The starting design is a nanobody modelled against the epsilon subunit of the F0F1 ATP synthase from Psychroflexus.

Target sequence: MHLEIVSPEDIILSEEVKSVSVPGMSGEFQILDNHAPVVSVLQKGTIKLDSSVTLPKKSKDKFYEKESKYNFDISGGVIELQDNKVVILID

Starting nanobody sequence: DVQLVESGGGVVQPGGSLRLSCVASGYAVKDLINGWYRQAPGKEREKVAHIIRLGATNYADSAKGRFTISRDESKNTVYLQMNSLRPEDTAAYYCRALLLERYEFYWGQGTLVTVSS

Modelled complex:
């Protein structure tokens, strides 16, 4: 599935991923291929990607590795999933 | 190219209301990720509100409960309804659009809001 993580001023990541975990309002949830359409608000927490993802040079500093996943801390945001495309607009 | 034109700014007393409009051209607003930002004199530009393509909204803490972002697809327009205005809301307000297909960010020229007696 295609993942885009976008800030108000920049594109943080635009890559094919196997999974992404996000901090939903009712707790963390994971998105895999063929997930049903989702539109939701995200709370403060961590976006987690599998370590097979290639991080872009300009954004590599924003991620840290933990438990064999790339982690990116956010203060909140929104997530949109449709047609195997995931867009996360972070605060 | 996406072009954004803001309007609806002005001078209003504390406790008053204003509705800002952002007319988009070049692309349909339903296919854009839109937001409102503001910049007070001597301060950094800050997020006020976002609306994503499927309609979810997100607000800065300072705007929650007082401001509402919306859009009208038939007029290709994004709105910011501002209620219970305070002197601290005085700023230039900017509309922003994100066209994800092309990884492009577009900004309007801004509309000035002054909250003063």
């Amino acid at each position: 599935m295609h993942l885009e993580i976008v800030s108000p001023e920049d594109i943080i990541l635009s890559e094919e991923v196997k999974s992404v975990s996000v901090p939903g309002m009712s707790g963390e949830f994971q998105i895999l291929d063929n997930h049903a359409p989702v539109v939701s608000v995200l709370q403060k927490g961590t976006i987690k990607l599998d370590s097979s993802v290639t991080l872009p040079k300009k954004s590599k500093d924003k991620f840290y590795e933990k438990e064999s996943k790339y982690n990116f801390d956010i203060s909140g945001g929104v997530i949109e999933l449709q047609d195997n495309k995931v867009v996360i607009l972070i605060d | 190219d996406v072009q954004l034109v803001e309007s609806g700014g002005g001078v209003v007393q504390p406790g008053g209301s204003l509705r800002l409009s952002c007319v988009a051209s070049g692309y349909a607003v339903k296919d854009l990720i839109n937001g409102w930002y503001r910049q007070a004199p001597g301060k950094e530009r800050e997020k006020v509100a976002h609306i994503i393509r499927l309609g979810a909204t997100n607000y800065a803490d300072s705007a929650k409960g007082r401001f509402t972002i919306s859009r009208d697809e038939s007029k290709n327009t994004v709105y910011l309804q501002m209620n219970s205005l305070r002197p601290e809301d005085t700023a230039a307000y900017y509309c922003r659009a994100l066209l994800l297909e092309r990884y492009e960010f577009y900004w309007g020229q801004g509309t000035l809001v002054t909250v003063s007696s």

All structures and binding effects described here are computed, not measured. Residues are numbered sequentially along each chain, without an antibody numbering scheme.

The nanobody sits mainly against the target's β-strands. Its CDR2 covers target Val39, Val78, Glu80, Gln82 and Leu89, while CDR3 reaches target Val87 and the stretch from Glu4 to Ser14. In the binder's framework, Tyr37 rests against target Pro8 and Lys47 forms a salt bridge with target Asp91.

The first variant carries Ile52→Leu in CDR2, where isoleucine lies against target Val78 and Glu80. The mutation renders the binder stickier toward the target in the prediction and becomes the current lead. Leucine keeps both contacts and adds target Leu89, probably because branching farther from the backbone suits this hydrophobic patch. Binder Gly55 and Tyr37 gain hydrogen bonds involving the backbone, to target Glu80 and Pro8 respectively, although binder Arg53 loses its salt bridge to Glu80.

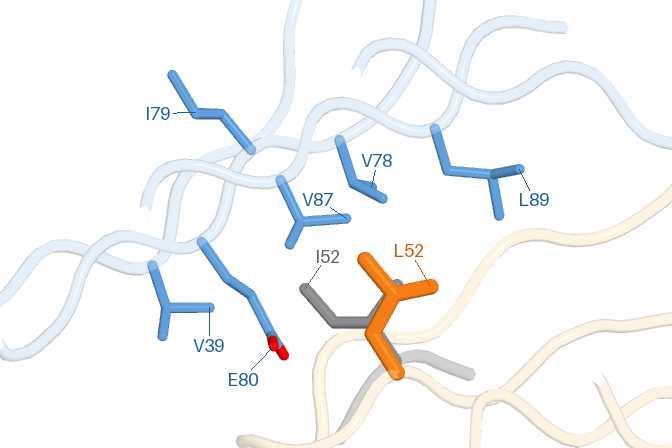
Ile52→Leu near target Val78, Glu80 and Leu89, with the old side chain gray, the new one orange and target residues blue. Throughout, dashed lines are the polar contacts of just the one model drawn; only those that persist from model to model count as bonds in the text.

Arg53→Met replaces a CDR2 residue whose only contact is now a backbone hydrogen bond to target Glu80. The bottom line is improved predicted binding, and the mutation is carried forward. Methionine keeps the same bond, so the contacts do not explain the gain. An arginine without its salt bridge may simply be costly to hold at the interface.

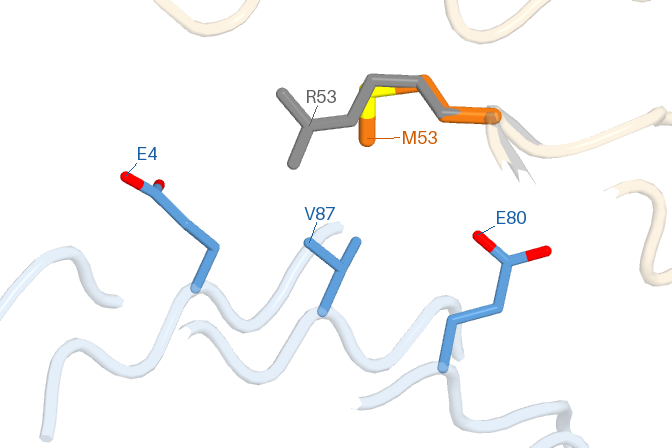
Arg53→Met near target Glu4, Glu80 and Val87.

The next variant combines Leu52→Phe with Phe105→Pro. The leucine touches target Val78, Glu80 and Leu89, and the CDR3 phenylalanine touches target Asp10 and Ile11. The binder is now predicted to bind far less readily, and the current lead stands. No reliable pose emerges. A ring may crowd position 52, or proline may distort CDR3, but the two effects cannot be separated.

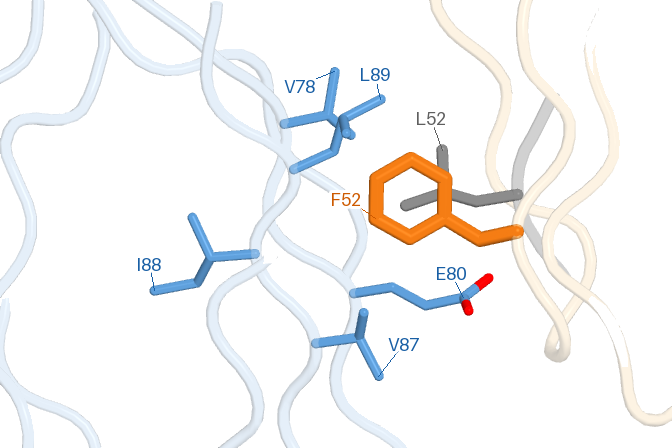
Leu52→Phe near target Val78, Glu80, Val87 and Leu89.

Ala56→Arg alters a CDR2 residue that nestles against target Val78 and Glu80 and makes a backbone hydrogen bond to the latter. The computed verdict is much worsened binding, and the variant is dropped. The complex has no dependable arrangement. Although arginine could in principle pair with the glutamate, the site probably lacks room for it.

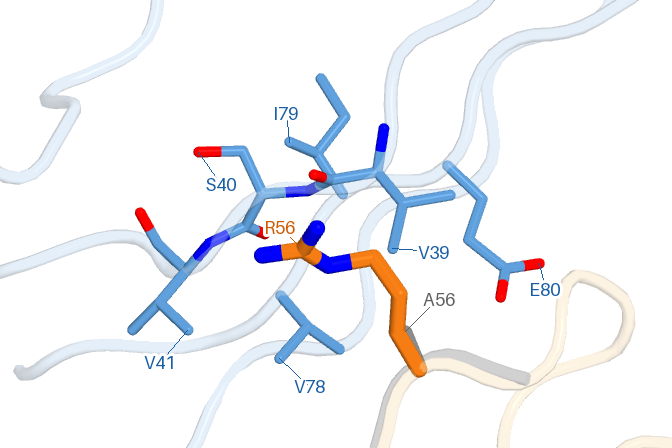
Ala56→Arg, overlaid on the earlier design's pose, near target Val39, Val78 and Glu80.

Ala56→Pro replaces the same alanine beside target Val78 and Glu80. Introduced into the current lead, it severely impairs predicted binding and is discarded. Again the binder's placement is uncertain. Proline has no amide hydrogen and restricts the backbone, so it plausibly disrupts the hydrogen bonding of this turn to target Glu80.

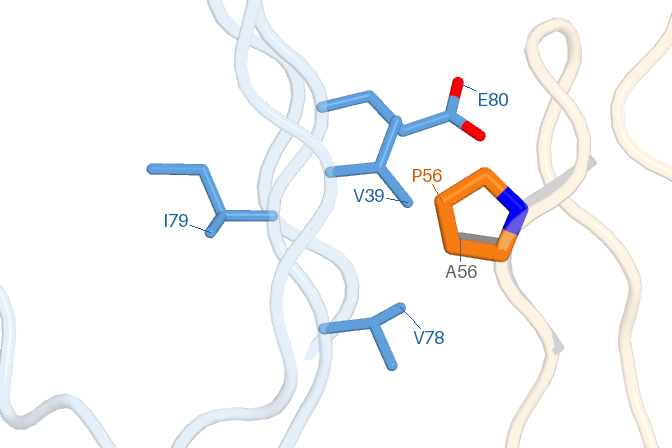
Ala56→Pro, overlaid on the earlier design's pose, near target Val39, Val78 and Glu80.

Leu54→Phe changes a CDR2 residue that contacts target Val39, Glu80 and Gln82, with a backbone hydrogen bond to Glu80. The mutation appears unfavorable to binding in the model, and leucine stays. Phenylalanine retains the Glu80 and Gln82 interactions but gives up Val39, which binder Ala56 picks up. Hydrogen bonds from binder Tyr37 to target Pro8 and from binder Asn58 to target Asp91 also disappear, suggesting that the ring shifts the whole nanobody.

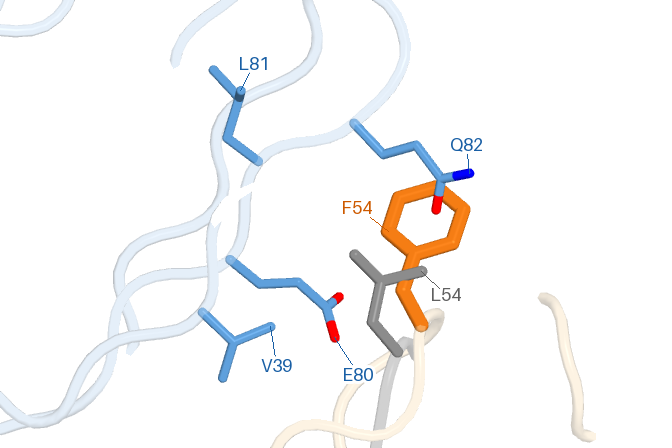
Leu54→Phe near target Val39, Glu80 and Gln82.

Ala56→Trp and Asn58→Ser come together in CDR2. The alanine adjoins target Val78 and Glu80, while the asparagine touches Val78 and hydrogen-bonds to target Asp91. The pair makes the modelled binder far less sticky and is not kept. No trustworthy pose results. Tryptophan's bulk is a likely cause, though serine may also be too short to reach the aspartate.

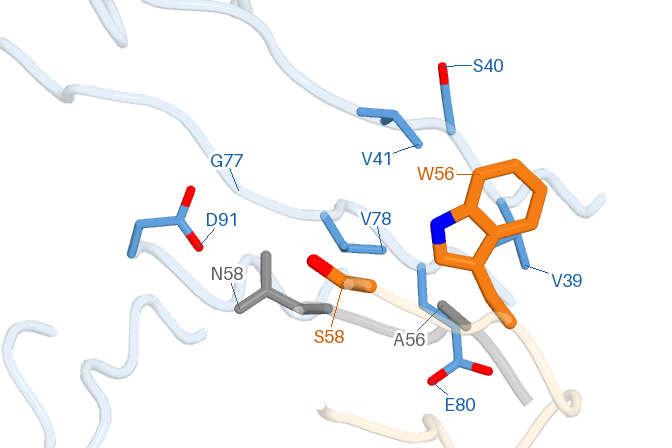
Ala56→Trp and Asn58→Ser near target Val39, Val78, Glu80 and Asp91.

Leu52→Asp puts a carboxylate where leucine meets target Val78, Glu80 and Leu89. The result is much poorer predicted binding, leaving the current lead unchanged. The binder finds no well-defined position. Burying a negative charge among hydrophobic side chains, next to a glutamate, is probably expensive.

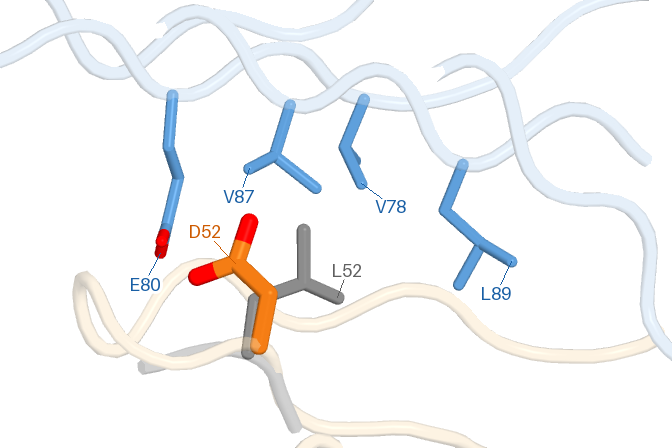
Leu52→Asp, overlaid on the earlier design's pose, near target Val78, Glu80 and Leu89.

Ile33→Leu lies in CDR1, where isoleucine only grazes target Val87. With it, the binder is expected to bind far more readily, and this variant becomes the current lead. Leucine brushes both target Val6 and Val87. In CDR3, binder Leu100 gains target Ile11 while binder Leu98 loses Val6. These small changes hardly account for so large a gain, which may reflect better seating of the neighboring loops.

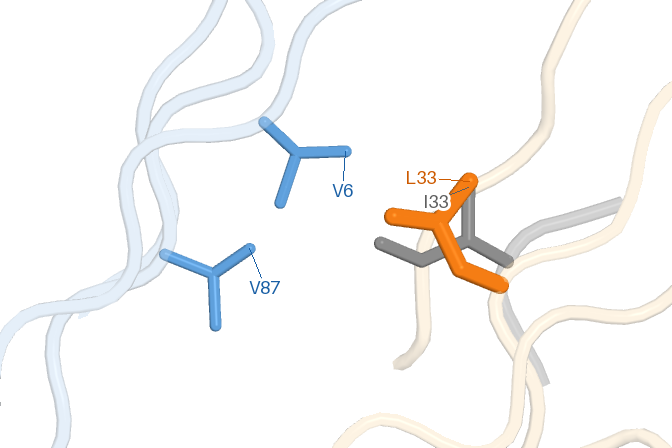
Ile33→Leu near target Val6 and Val87.

Leu100→Phe enlarges a CDR3 residue that rests on target Glu4, Ile11 and Val87. Predicted binding worsens, so the mutation is set aside. The ring keeps Glu4 and Val87 but exchanges Ile11 for target Val6, which binder Leu98 also regains. A flat aromatic side chain seems to fit this surface less well than a branched aliphatic one.

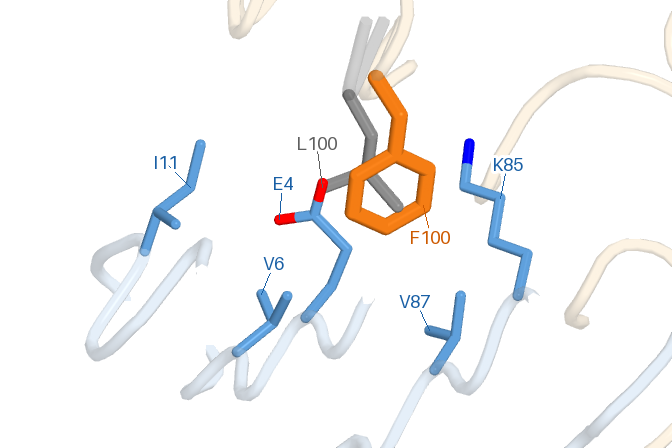
Leu100→Phe near target Glu4, Val6, Ile11 and Val87.

Leu52→Lys with Leu54→Asn replaces both CDR2 leucines, the first touching target Val78, Glu80 and Leu89, the second target Val39, Glu80 and Gln82. Together they sharply impair computed binding, and neither is retained. The model gives no credible pose. Polar groups probably cover these hydrophobic spots poorly, although the share of each mutation is unknown.

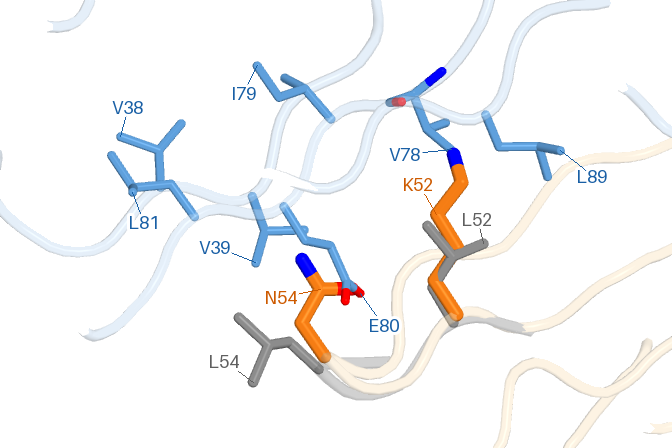
Leu52→Lys and Leu54→Asn, overlaid on the earlier design's pose, near target Val39, Val78, Glu80 and Leu89.

Ala28→Pro is paired with Tyr103→Lys. The CDR1 alanine has no persistent target contact, whereas the CDR3 tyrosine touches target Ile11 and Ser14 and hydrogen-bonds to the serine. The combination appears favorable to predicted binding, and both mutations join the current lead. Proline likewise stays clear of the target, and lysine keeps only Ile11, so the contacts do not explain the improvement. Proline may stiffen CDR1, or lysine may complement the acidic surface nearby, but neither is tested alone.

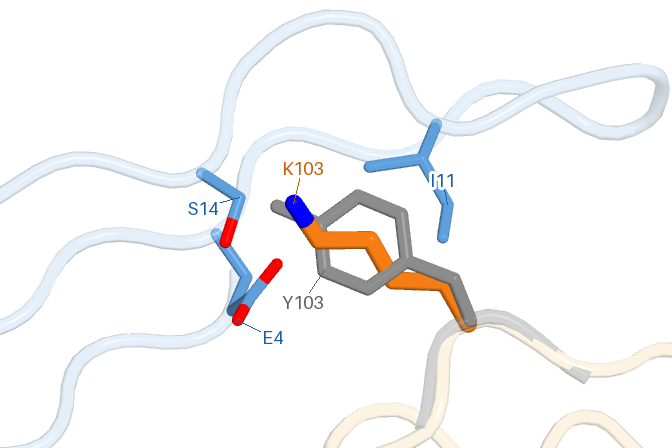
Tyr103→Lys near target Glu4, Ile11 and Ser14.

Ala56→His returns to the alanine that sits against target Val78 and Glu80. The variant is far less sticky in the prediction and is dropped. Histidine touches only target Val39, and its backbone bond to Glu80 is gone. Binder Tyr37, Lys47 and His50 lose interactions with target Pro8, while binder Phe105 gains target Val6, Pro8 and Glu9. The larger side chain apparently displaces CDR2, consistent with a site that needs a small residue and an undisturbed backbone.

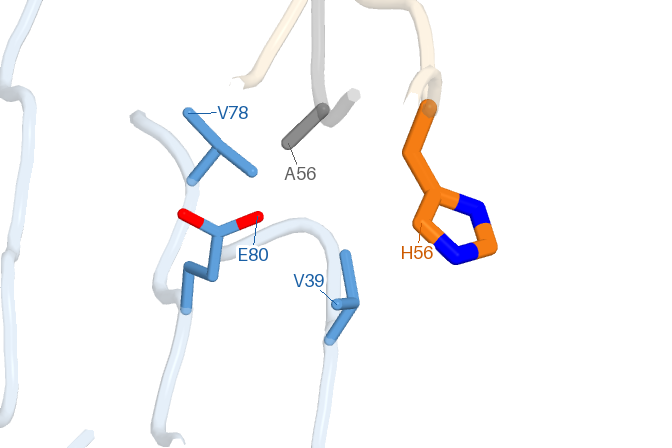
Ala56→His near target Val39, Val78 and Glu80.

Leu100→Tyr replaces the leucine spanning target Glu4, Ile11 and Val87. The calculation gives much poorer binding, and the current lead is retained. Like phenylalanine, tyrosine loses Ile11, but it gains no Val6 contact in return. The ring again seems ill-fitting, and its hydroxyl may add a cost for shedding water.

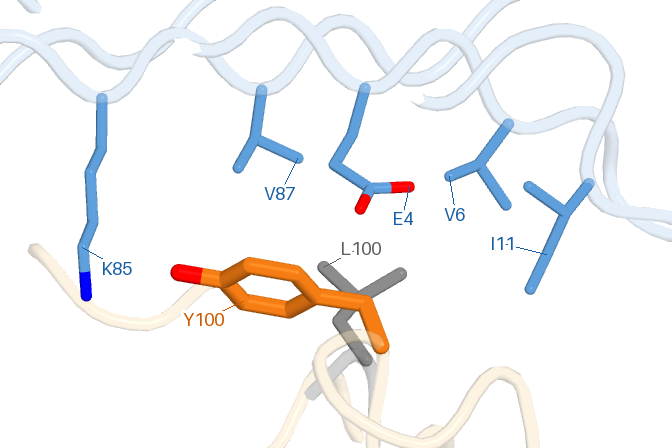
Leu100→Tyr near target Glu4, Ile11 and Val87.

Asn58→Val removes the amide from a residue that touches target Val78 and hydrogen-bonds to target Asp91. The binder is predicted to bind much less readily, so asparagine stays. Valine keeps Val78 and adds target Leu89 but cannot make the hydrogen bond. Binder Lys47 also loses its salt bridge to Asp91, and binder Tyr37 its packing against target Pro8. Extra hydrophobic contact apparently cannot replace the polar network around the aspartate.

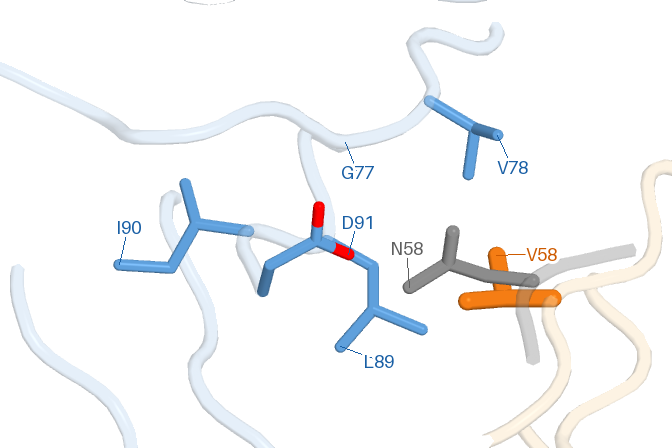
Asn58→Val near target Val78, Leu89 and Asp91.

Leu52→Asn places a neutral amide where leucine contacts target Val78, Glu80 and Leu89. Modelled binding is greatly worsened, and the variant is discarded. No reliable pose is found. Asparagine is close to leucine in size and carries no charge, which suggests that polarity alone is enough to upset this site.

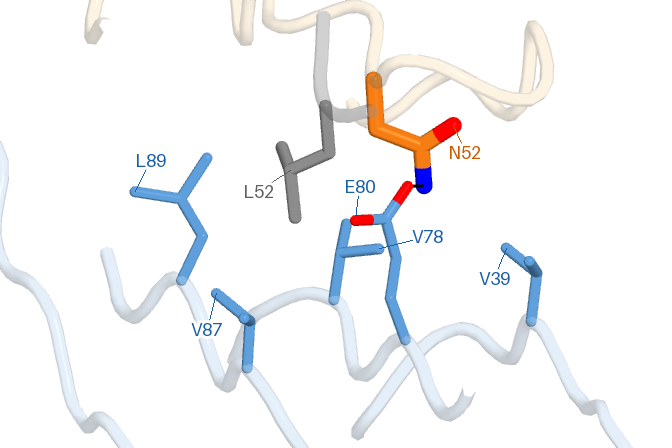
Leu52→Asn near target Val78, Glu80 and Leu89.

The best design overall carries Ala28→Pro, Ile33→Leu, Ile52→Leu, Arg53→Met and Tyr103→Lys. It is predicted to bind far better than the starting nanobody, with a confidently modelled interface.

Final nanobody sequence: DVQLVESGGGVVQPGGSLRLSCVASGYPVKDLLNGWYRQAPGKEREKVAHILMLGATNYADSAKGRFTISRDESKNTVYLQMNSLRPEDTAAYYCRALLLERKEFYWGQGTLVTVSS

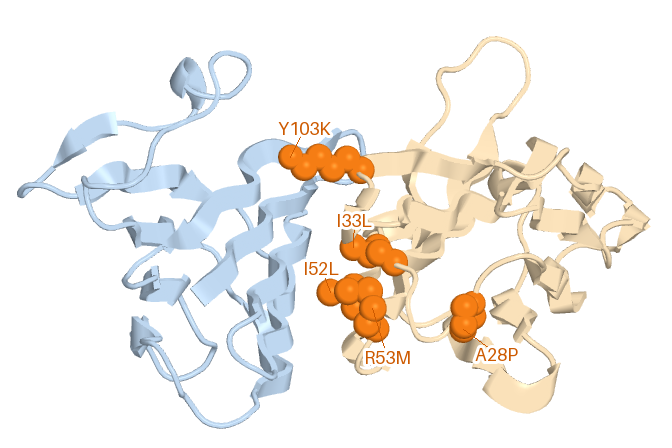
The final complex, with the target pale blue, the binder pale orange and side chains that differ from the start as orange spheres.

Against this target, the predictions favor a closely fitted CDR2, with binder residues 53 to 56 making backbone hydrogen bonds to target Glu80. Leucine is preferred at binder position 52, over target Val78 and Leu89, and at 54, beside target Val39 and Gln82. Position 56 favors a small alanine, and 53 does better with methionine, which ultimately touches target Val87, than with arginine. Binder Asn58 and Lys47 supply polar partners for target Asp91, while binder Tyr37, His50 and Arg96 hold target Pro8. Leucine is also favored at binder position 100, against target Glu4, Ile11 and Val87, and at 33 on the fringe of the contact. Binder Pro28 and Lys103 are supported only as a pair. The predictions disfavor polar or charged side chains at 52, aromatic rings at 54 and 100, bulk or proline at 56, and loss of the hydrogen-bonding side chain at 58.